# Side chain by side chain: a minibinder for MreC

The target is the cell shape-determining protein MreC from the Parcubacteria group: MRKYVSTGALILLGVLVVQGGPLFKAKLSLSSLFGDVLGTGFDNAEDLKRRVDVLEDENESLRIQLLGKENDAVRSIKVYSSYPFSSRSELAIAAGGSQGIKSGEAVVHSGTILVGQVKSVLKSSSVVTTIFDPSWEMAVRIGDSEVDALMSGGNELSISLIPQDALVEEGDTVISADKNFPYGLELGYIKELHNTEGDVFQEAALEPTLKLKTLRDVTVYR

The starting design is a 65-residue minibinder: SDSENISKLKKFIRRVKEYQEIYKKIIESADDDDADDDDLEEAKEEYRSLKRMERQNELMLRRAQ

The two are predicted to dock like this:
């Protein structure tokens, strides 16, 4: 009897060609699991992926449509290149005091991905401290259970002060929960968990959603 | 109009949540040795993307209200 039929996989595997029952121990792709459960064969997992891709395209179109109506000069702010002397700790952006930018404001990408915080403001440009700055710290929440923790910047982003008994898993999403930032901005997901017996807290590595090397535009969150 | 935009956002968020539930069940079902680790990671990535879409549109909805 194979343990490897969980409720969802049982439903989706539908070994019984339907769902549910005991199954098999062999390496399976999730696309095969879909096909067996839905009874439509191989393309159902690919069809699901395609539908999600369409949803992603619709999401982008909707954002462009709604943002285009606002005529806001700071809606999409270009990020200056710092090549070849780039640092991950700071960015320069093409908006400043003339565009209403103020020190301390949150800087985001795609509306919900936290980039950093405005550090200093010039007339037409600003310096932003990024989440990769070694001095960066903020309160966060982890996963659907909303476990409180502390996020720290640096070359490798980390999550600390996770209670030892908290239910945290790799892949759990990490969001802002710091009073100095808008609630619910995405930071990334839990990549690795590290704990030491006897400690009150555990730690984790954070895989950031933000990709600085390809970042070209941001919005200042108000 | 703001009312039309609110309706569009609410409908879109509802659809995103439906796909989230599908992927959540897939991920929960792959709790054993039978699932390919690469396929499982791909499913988790799609789930995170769907959660991101929900957050993006919830923020836009809040601004429209």

The binder has two helices joined by a loop. Both lie against the target helix that carries L48, L55, N59 and L66, and the second also reaches strands bearing the target's T112, I175, E186 and Y221. Every structure and outcome here is a computer prediction, with no laboratory measurement behind it. Each variant is built on the running best, initially the starting design, and compared with it.

## 1. What do Y23→R and R63→I do together?

Binder Y23, in the first helix, rests against target L48 and V52. Binder R63, in the second, forms a salt bridge with target E70.

Result: Predicted binding is weaker, and the variant is dropped. It has no reliable modelled placement. Putting charge beside greasy residues could be costly, as could losing the salt bridge, but the pair cannot separate these effects.

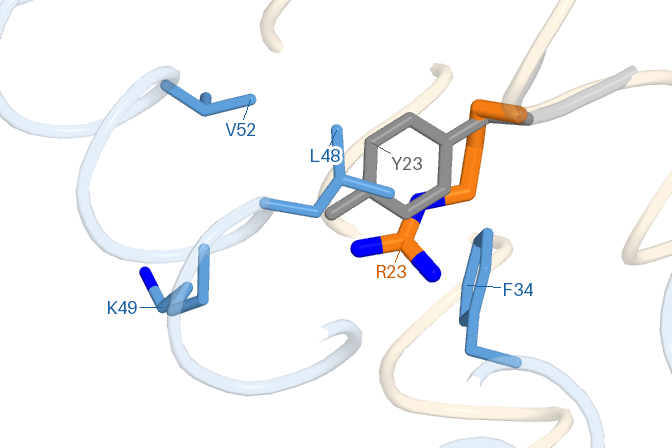
Y23→R overlaid on the earlier design's pose near target F34, L48, K49 and V52, with the old side chain gray, the new one orange and target residues blue. The close-ups each come from a single predicted structure, whose polar contacts are dashed; the discussion ignores those that don't recur across predictions.

## 2. Does E41→Q make a difference?

E41, in the binder's second helix, only grazes target Y189.

Result: Predicted binding is about the same, so E41 stays. Q41 finds no lasting partner and the binder shifts, its Q56 gaining a hydrogen bond to target T112 while its R55 loses target E186. The charge at 41 seems to matter little.

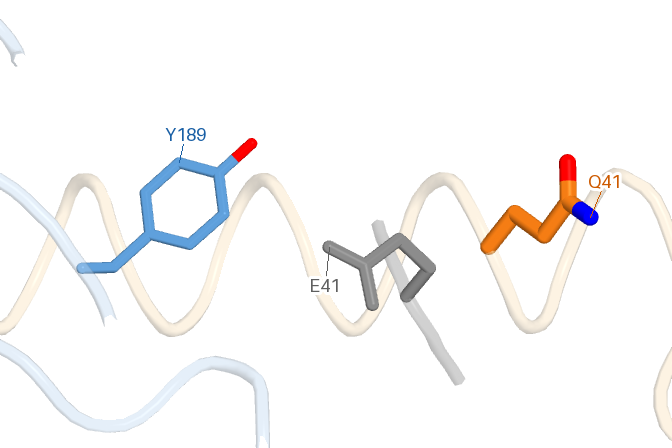
E41→Q beside target Y189.

## 3. How does I26→F fare?

I26, in the binder's first helix, leans on target F34. Phenylalanine is also hydrophobic, but larger and flatter.

Result: The variant is set aside with weaker predicted binding. Its position on the target is uncertain, though one possibility is that the ring is too bulky here.

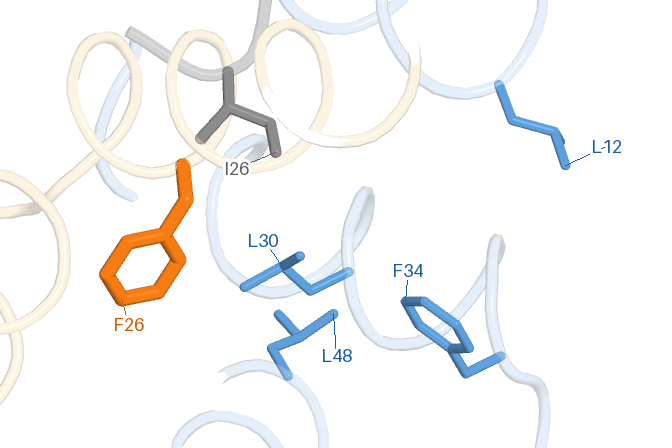
I26→F among target L12, L30, F34 and L48.

## 4. What follows from M53→A?

M53 extends from the binder's second helix to lie across target L55, E56 and N59.

Result: Predicted binding is much weaker, with no dependable pose, and M53 is retained. Alanine's lone methyl group probably leaves a gap where the long, flexible methionine fitted against the target helix.

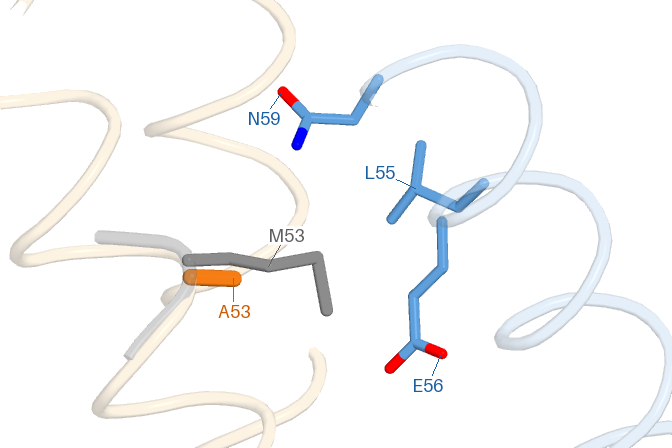
M53→A beside target L55, E56 and N59.

## 5. What does the loop make of D34→G?

Binder D34 makes a backbone-to-backbone hydrogen bond with target L28. Glycine removes the side chain and allows more movement.

Result: There is little change in predicted binding, and the running best stands. G34 holds no consistent contact, suggesting that the backbone bond contributes little.

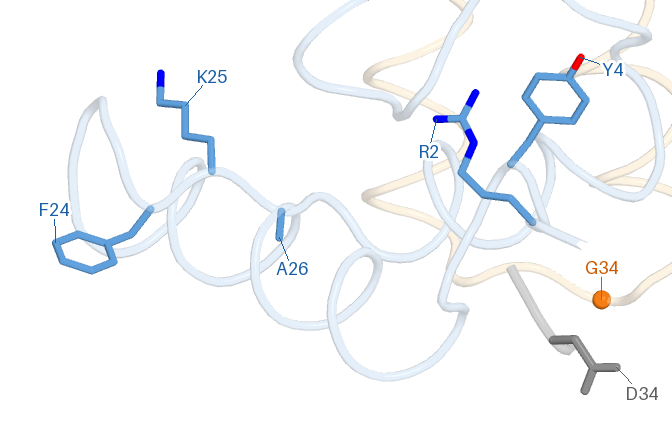
D34→G with target R2, Y4, F24, K25 and A26.

## 6. What about I26→V?

This replacement shortens the binder side chain touching target F34 by one carbon.

Result: Predicted binding holds level, and I26 remains. V26 has no regular contact with the target. The F34 contact therefore looks dispensable, which fits the idea that phenylalanine's trouble was bulk.

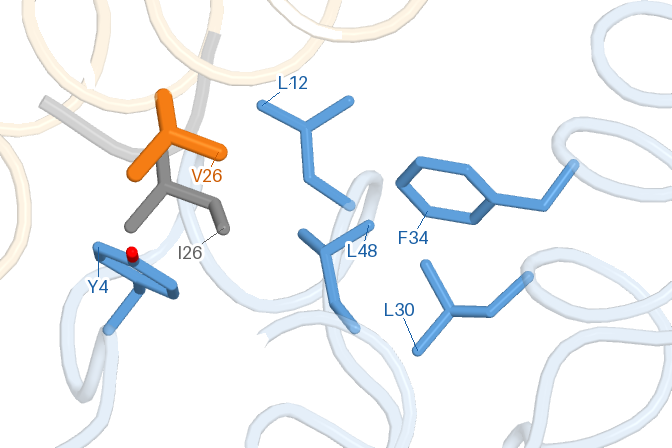
I26→V with target Y4, L12, L30, F34 and L48.

## 7. How do R55→M and L59→F affect the strand contacts?

Both sit in the binder's second helix. R55 lies against target I175 and E186, forming a salt bridge with the latter, while L59 meets target T112 and Y221.

Result: Predicted binding is stronger, and this variant becomes the running best. M55 gives up the salt bridge but keeps both neighbours and adds target T173. F59 extends its reach to target P182 and L185, and binder R62 now meets target Y183. Broader nonpolar contact plausibly explains the gain, although neither replacement can be credited alone.

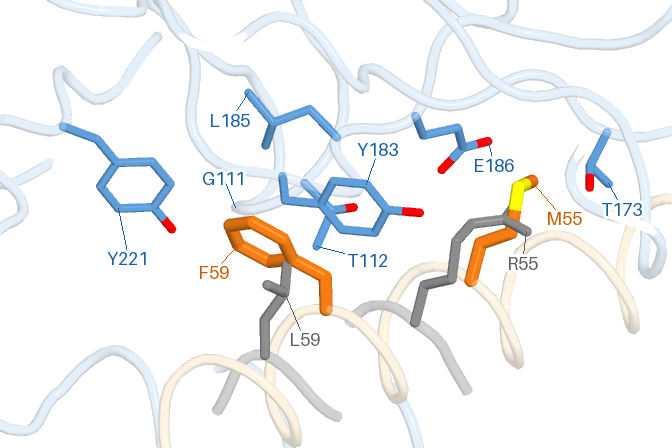
L59→F and R55→M with target G111, T112, T173, Y183, L185, E186 and Y221.

## 8. What happens with F12→R and Q56→N?

F12, in the binder's first helix, covers target L55, E58, N59 and L62. Q56, in the second, hydrogen-bonds to target N59 and touches T112.

Result: The pair is dropped, as predicted binding is far weaker and no convincing pose emerges. Arginine's charge may sit poorly by the leucines, or the shorter asparagine may fall short of its partners.

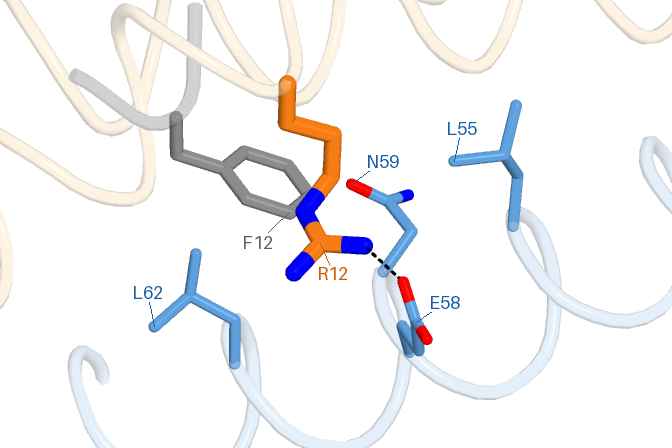
F12→R beside target L55, E58, N59 and L62.

## 9. Where does I22→A lead?

In the running best, I22 of the binder's first helix touches target L38 and L48.

Result: It leads to weaker predicted binding and is not carried forward. A22 keeps L48 but loses L38. That lost contact may matter in this setting, though others change too, including the loss of a backbone bond between binder D36 and target L28.

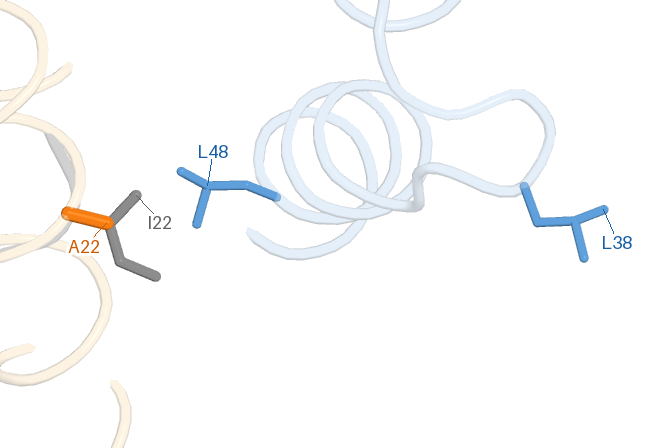
I22→A beside target L38 and L48.

## 10. What comes of A30→F with Q56→M?

A30, in the binder's loop, just brushes target L33. Binder Q56 contacts target T112 and hydrogen-bonds to N59.

Result: Predicted binding weakens, leaving the running best unchanged. The binder moves, with F30 skimming target L23 and K27, and M56 lying against target I175 and E186. Methionine cannot replace glutamine's hydrogen bonding, a possible cost, but the new loop ring could also be responsible.

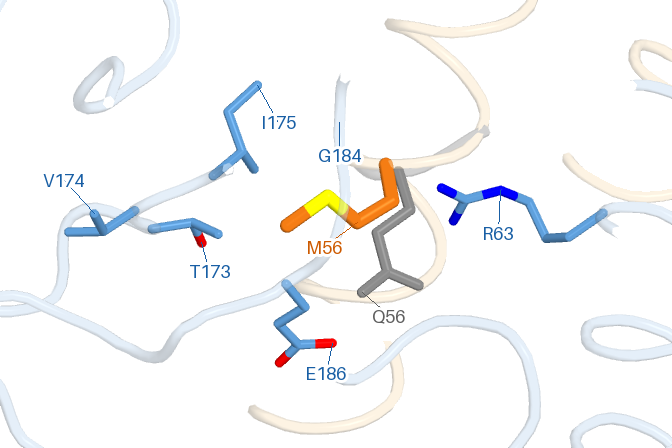
Q56→M with target R63, T173, V174, I175, G184 and E186, the old binder overlaid on the new pose.

## 11. What is the effect of F12→Q?

The binder's ring over target L55, E58, N59 and L62 becomes a neutral, polar side chain.

Result: With stronger predicted binding, this is the new running best. Q12 still touches L55 and L62 and adds a hydrogen bond to E58, while binder N5 gains one to target Q65. Glutamine seems suited to this mixed surface, offering a carbon stem to the leucines and an amide to their polar neighbours.

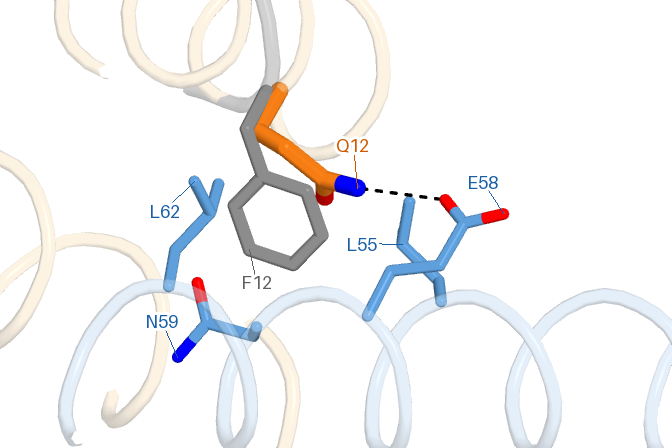
F12→Q beside target L55, E58, N59 and L62.

## 12. How do Q12→K and S29→A play out?

Binder Q12 touches target L55 and L62 and hydrogen-bonds to E58. S29, late in the same helix, makes only glancing contact with target L33.

Result: Predicted binding is much weaker, and neither replacement is kept. K12 forms a salt bridge with E58 but loses L62, binder N5 lets go of target Q65, and A29 grazes target V37. As with arginine, positive charge at 12 may be unwelcome, although both were tested alongside another replacement.

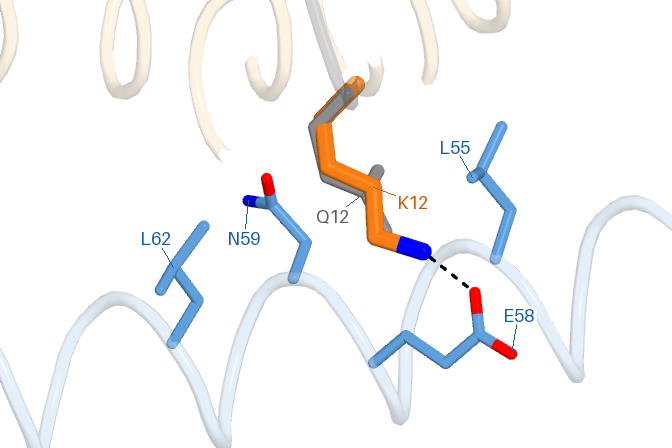
Q12→K beside target L55, E58, N59 and L62.

## 13. What do I22→A and M55→V do as a pair?

Binder I22 touches target L38 and L48, and binder M55 lies against target T173, I175 and E186.

Result: The pair gives stronger predicted binding and takes over as the running best. V55 keeps the same neighbours with a more compact side chain, and A22 nestles against target T40, F42 and L48. Binder Q12 trades its E58 hydrogen bond for bonds to target N59 and the L55 backbone. Since I22→A alone weakened predicted binding earlier, its effect may depend on the rest of the binder, or V55 may outweigh its cost.

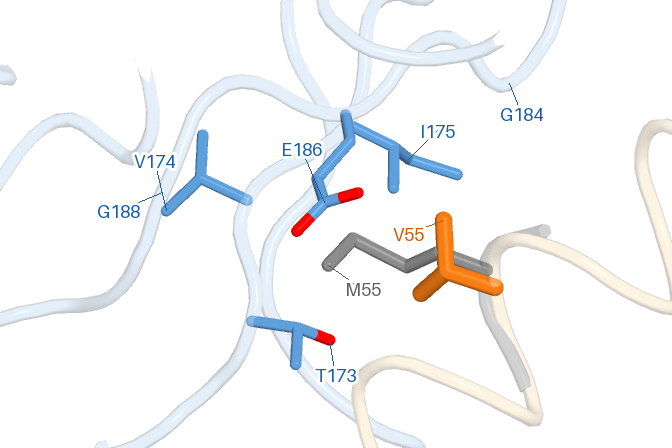
M55→V with target T173, V174, I175, G184, E186 and G188.

## 14. What about E46→D with E54→M?

In the binder's second helix, E46 forms a salt bridge with target K49 but sits near the acidic target residues D53 and E56. Binder E54 is close to another like charge, target D144.

Result: Far weaker predicted binding rules this variant out. D46 keeps the salt bridge and M54 has no stable partner, so the local contacts do not explain the drop. Farther away, binder A22 loses target F42 and L48, and binder Q12 loses its bond to the L55 backbone.

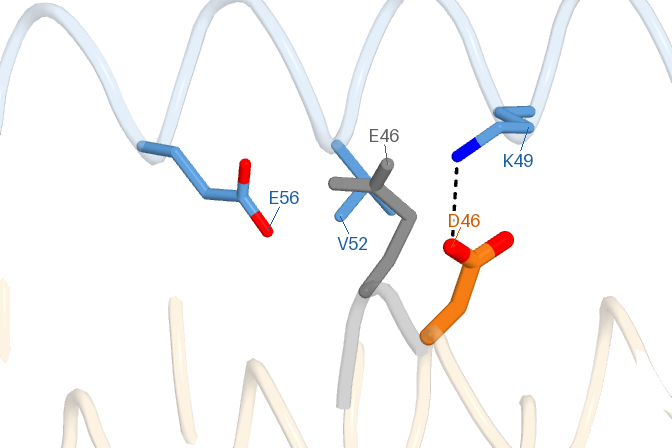
E46→D beside target K49, V52 and E56.

## 15. Does D36→E change anything?

D36, in the binder's loop, has no persistent target contact in the running best.

Result: Predicted binding is essentially unchanged, and D36 stays. E36 finds no partner either, so the extra length probably has nothing to reach.

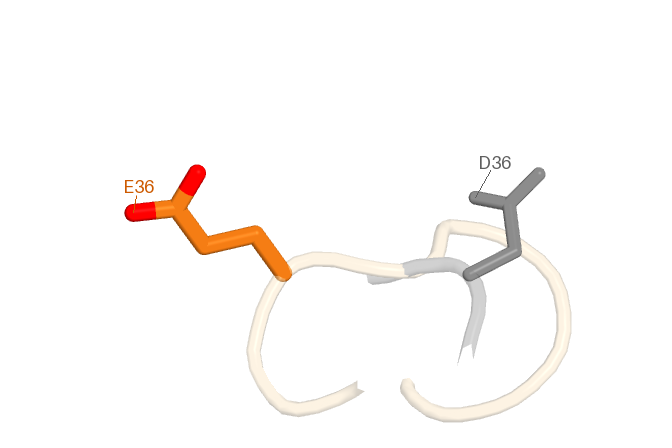
D36→E with the old binder overlaid on the new pose and no target residue near enough to draw.

## 16. What does the charge reversal E54→K do?

Binder E54 sits near the like-charged target D144.

Result: Predicted binding comes out about even, and the replacement is not adopted. K54 forms a salt bridge with D144, but binder K51 loses its own, so one pairing may simply substitute for another.

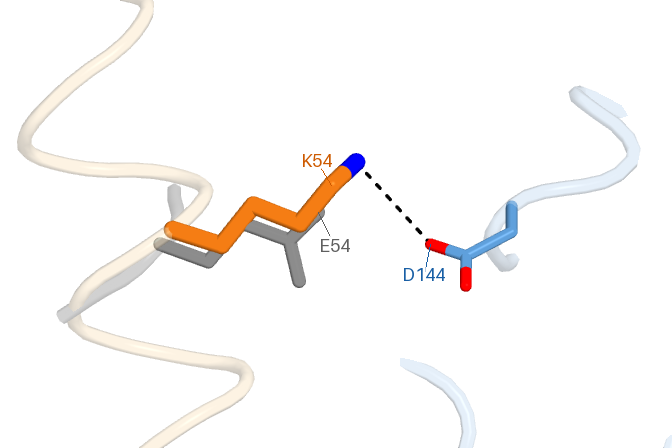
E54→K beside target D144.

## What this target wants

The best design overall is variant 13, carrying F12→Q, I22→A, R55→V and L59→F, with far stronger predicted binding than the start and a confidently modelled interface: SDSENISKLKKQIRRVKEYQEAYKKIIESADDDDADDDDLEEAKEEYRSLKRMEVQNEFMLRRAQ

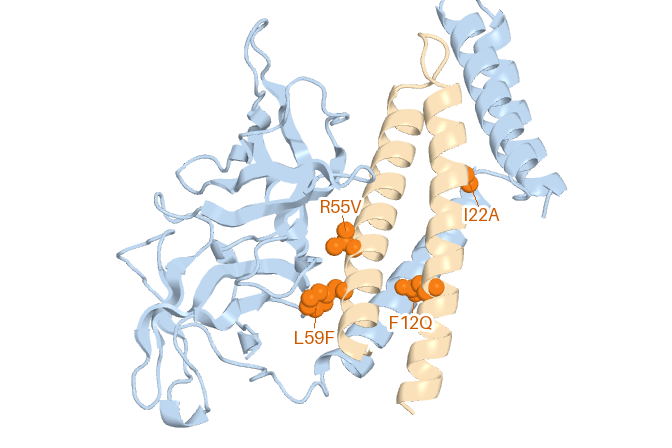
The whole final complex, with the target pale blue, the binder pale orange and side chains that differ from the start as orange spheres.

Along the target's helix, the predictions favor a long hydrophobic side chain at binder position 53, where methionine spans target L55, E56 and N59, and a neutral glutamine at binder position 12. Binder Y19, Y23 and M60 add nonpolar contact, while binder Q56 and N57 supply hydrogen bonds and binder R15, E46, R52 and R63 supply salt bridges, though none of these was changed alone.

On the strands, the favored combination is a nonpolar residue at binder position 55, against target T173 and I175, with an aromatic ring at 59, among target T112, P182, L185 and Y221. What suits binder position 22 appears to depend on context.

The predictions argue against shrinking binder M53 to alanine or putting a bulky ring at 26. Less certainly, because the evidence comes from pairs, they disfavor positive charge at 12 and replacing binder Y23, E46, Q56 or R63. Single replacements at binder positions 34, 36, 41 and 54 offer no predicted gain, even when one creates a salt bridge.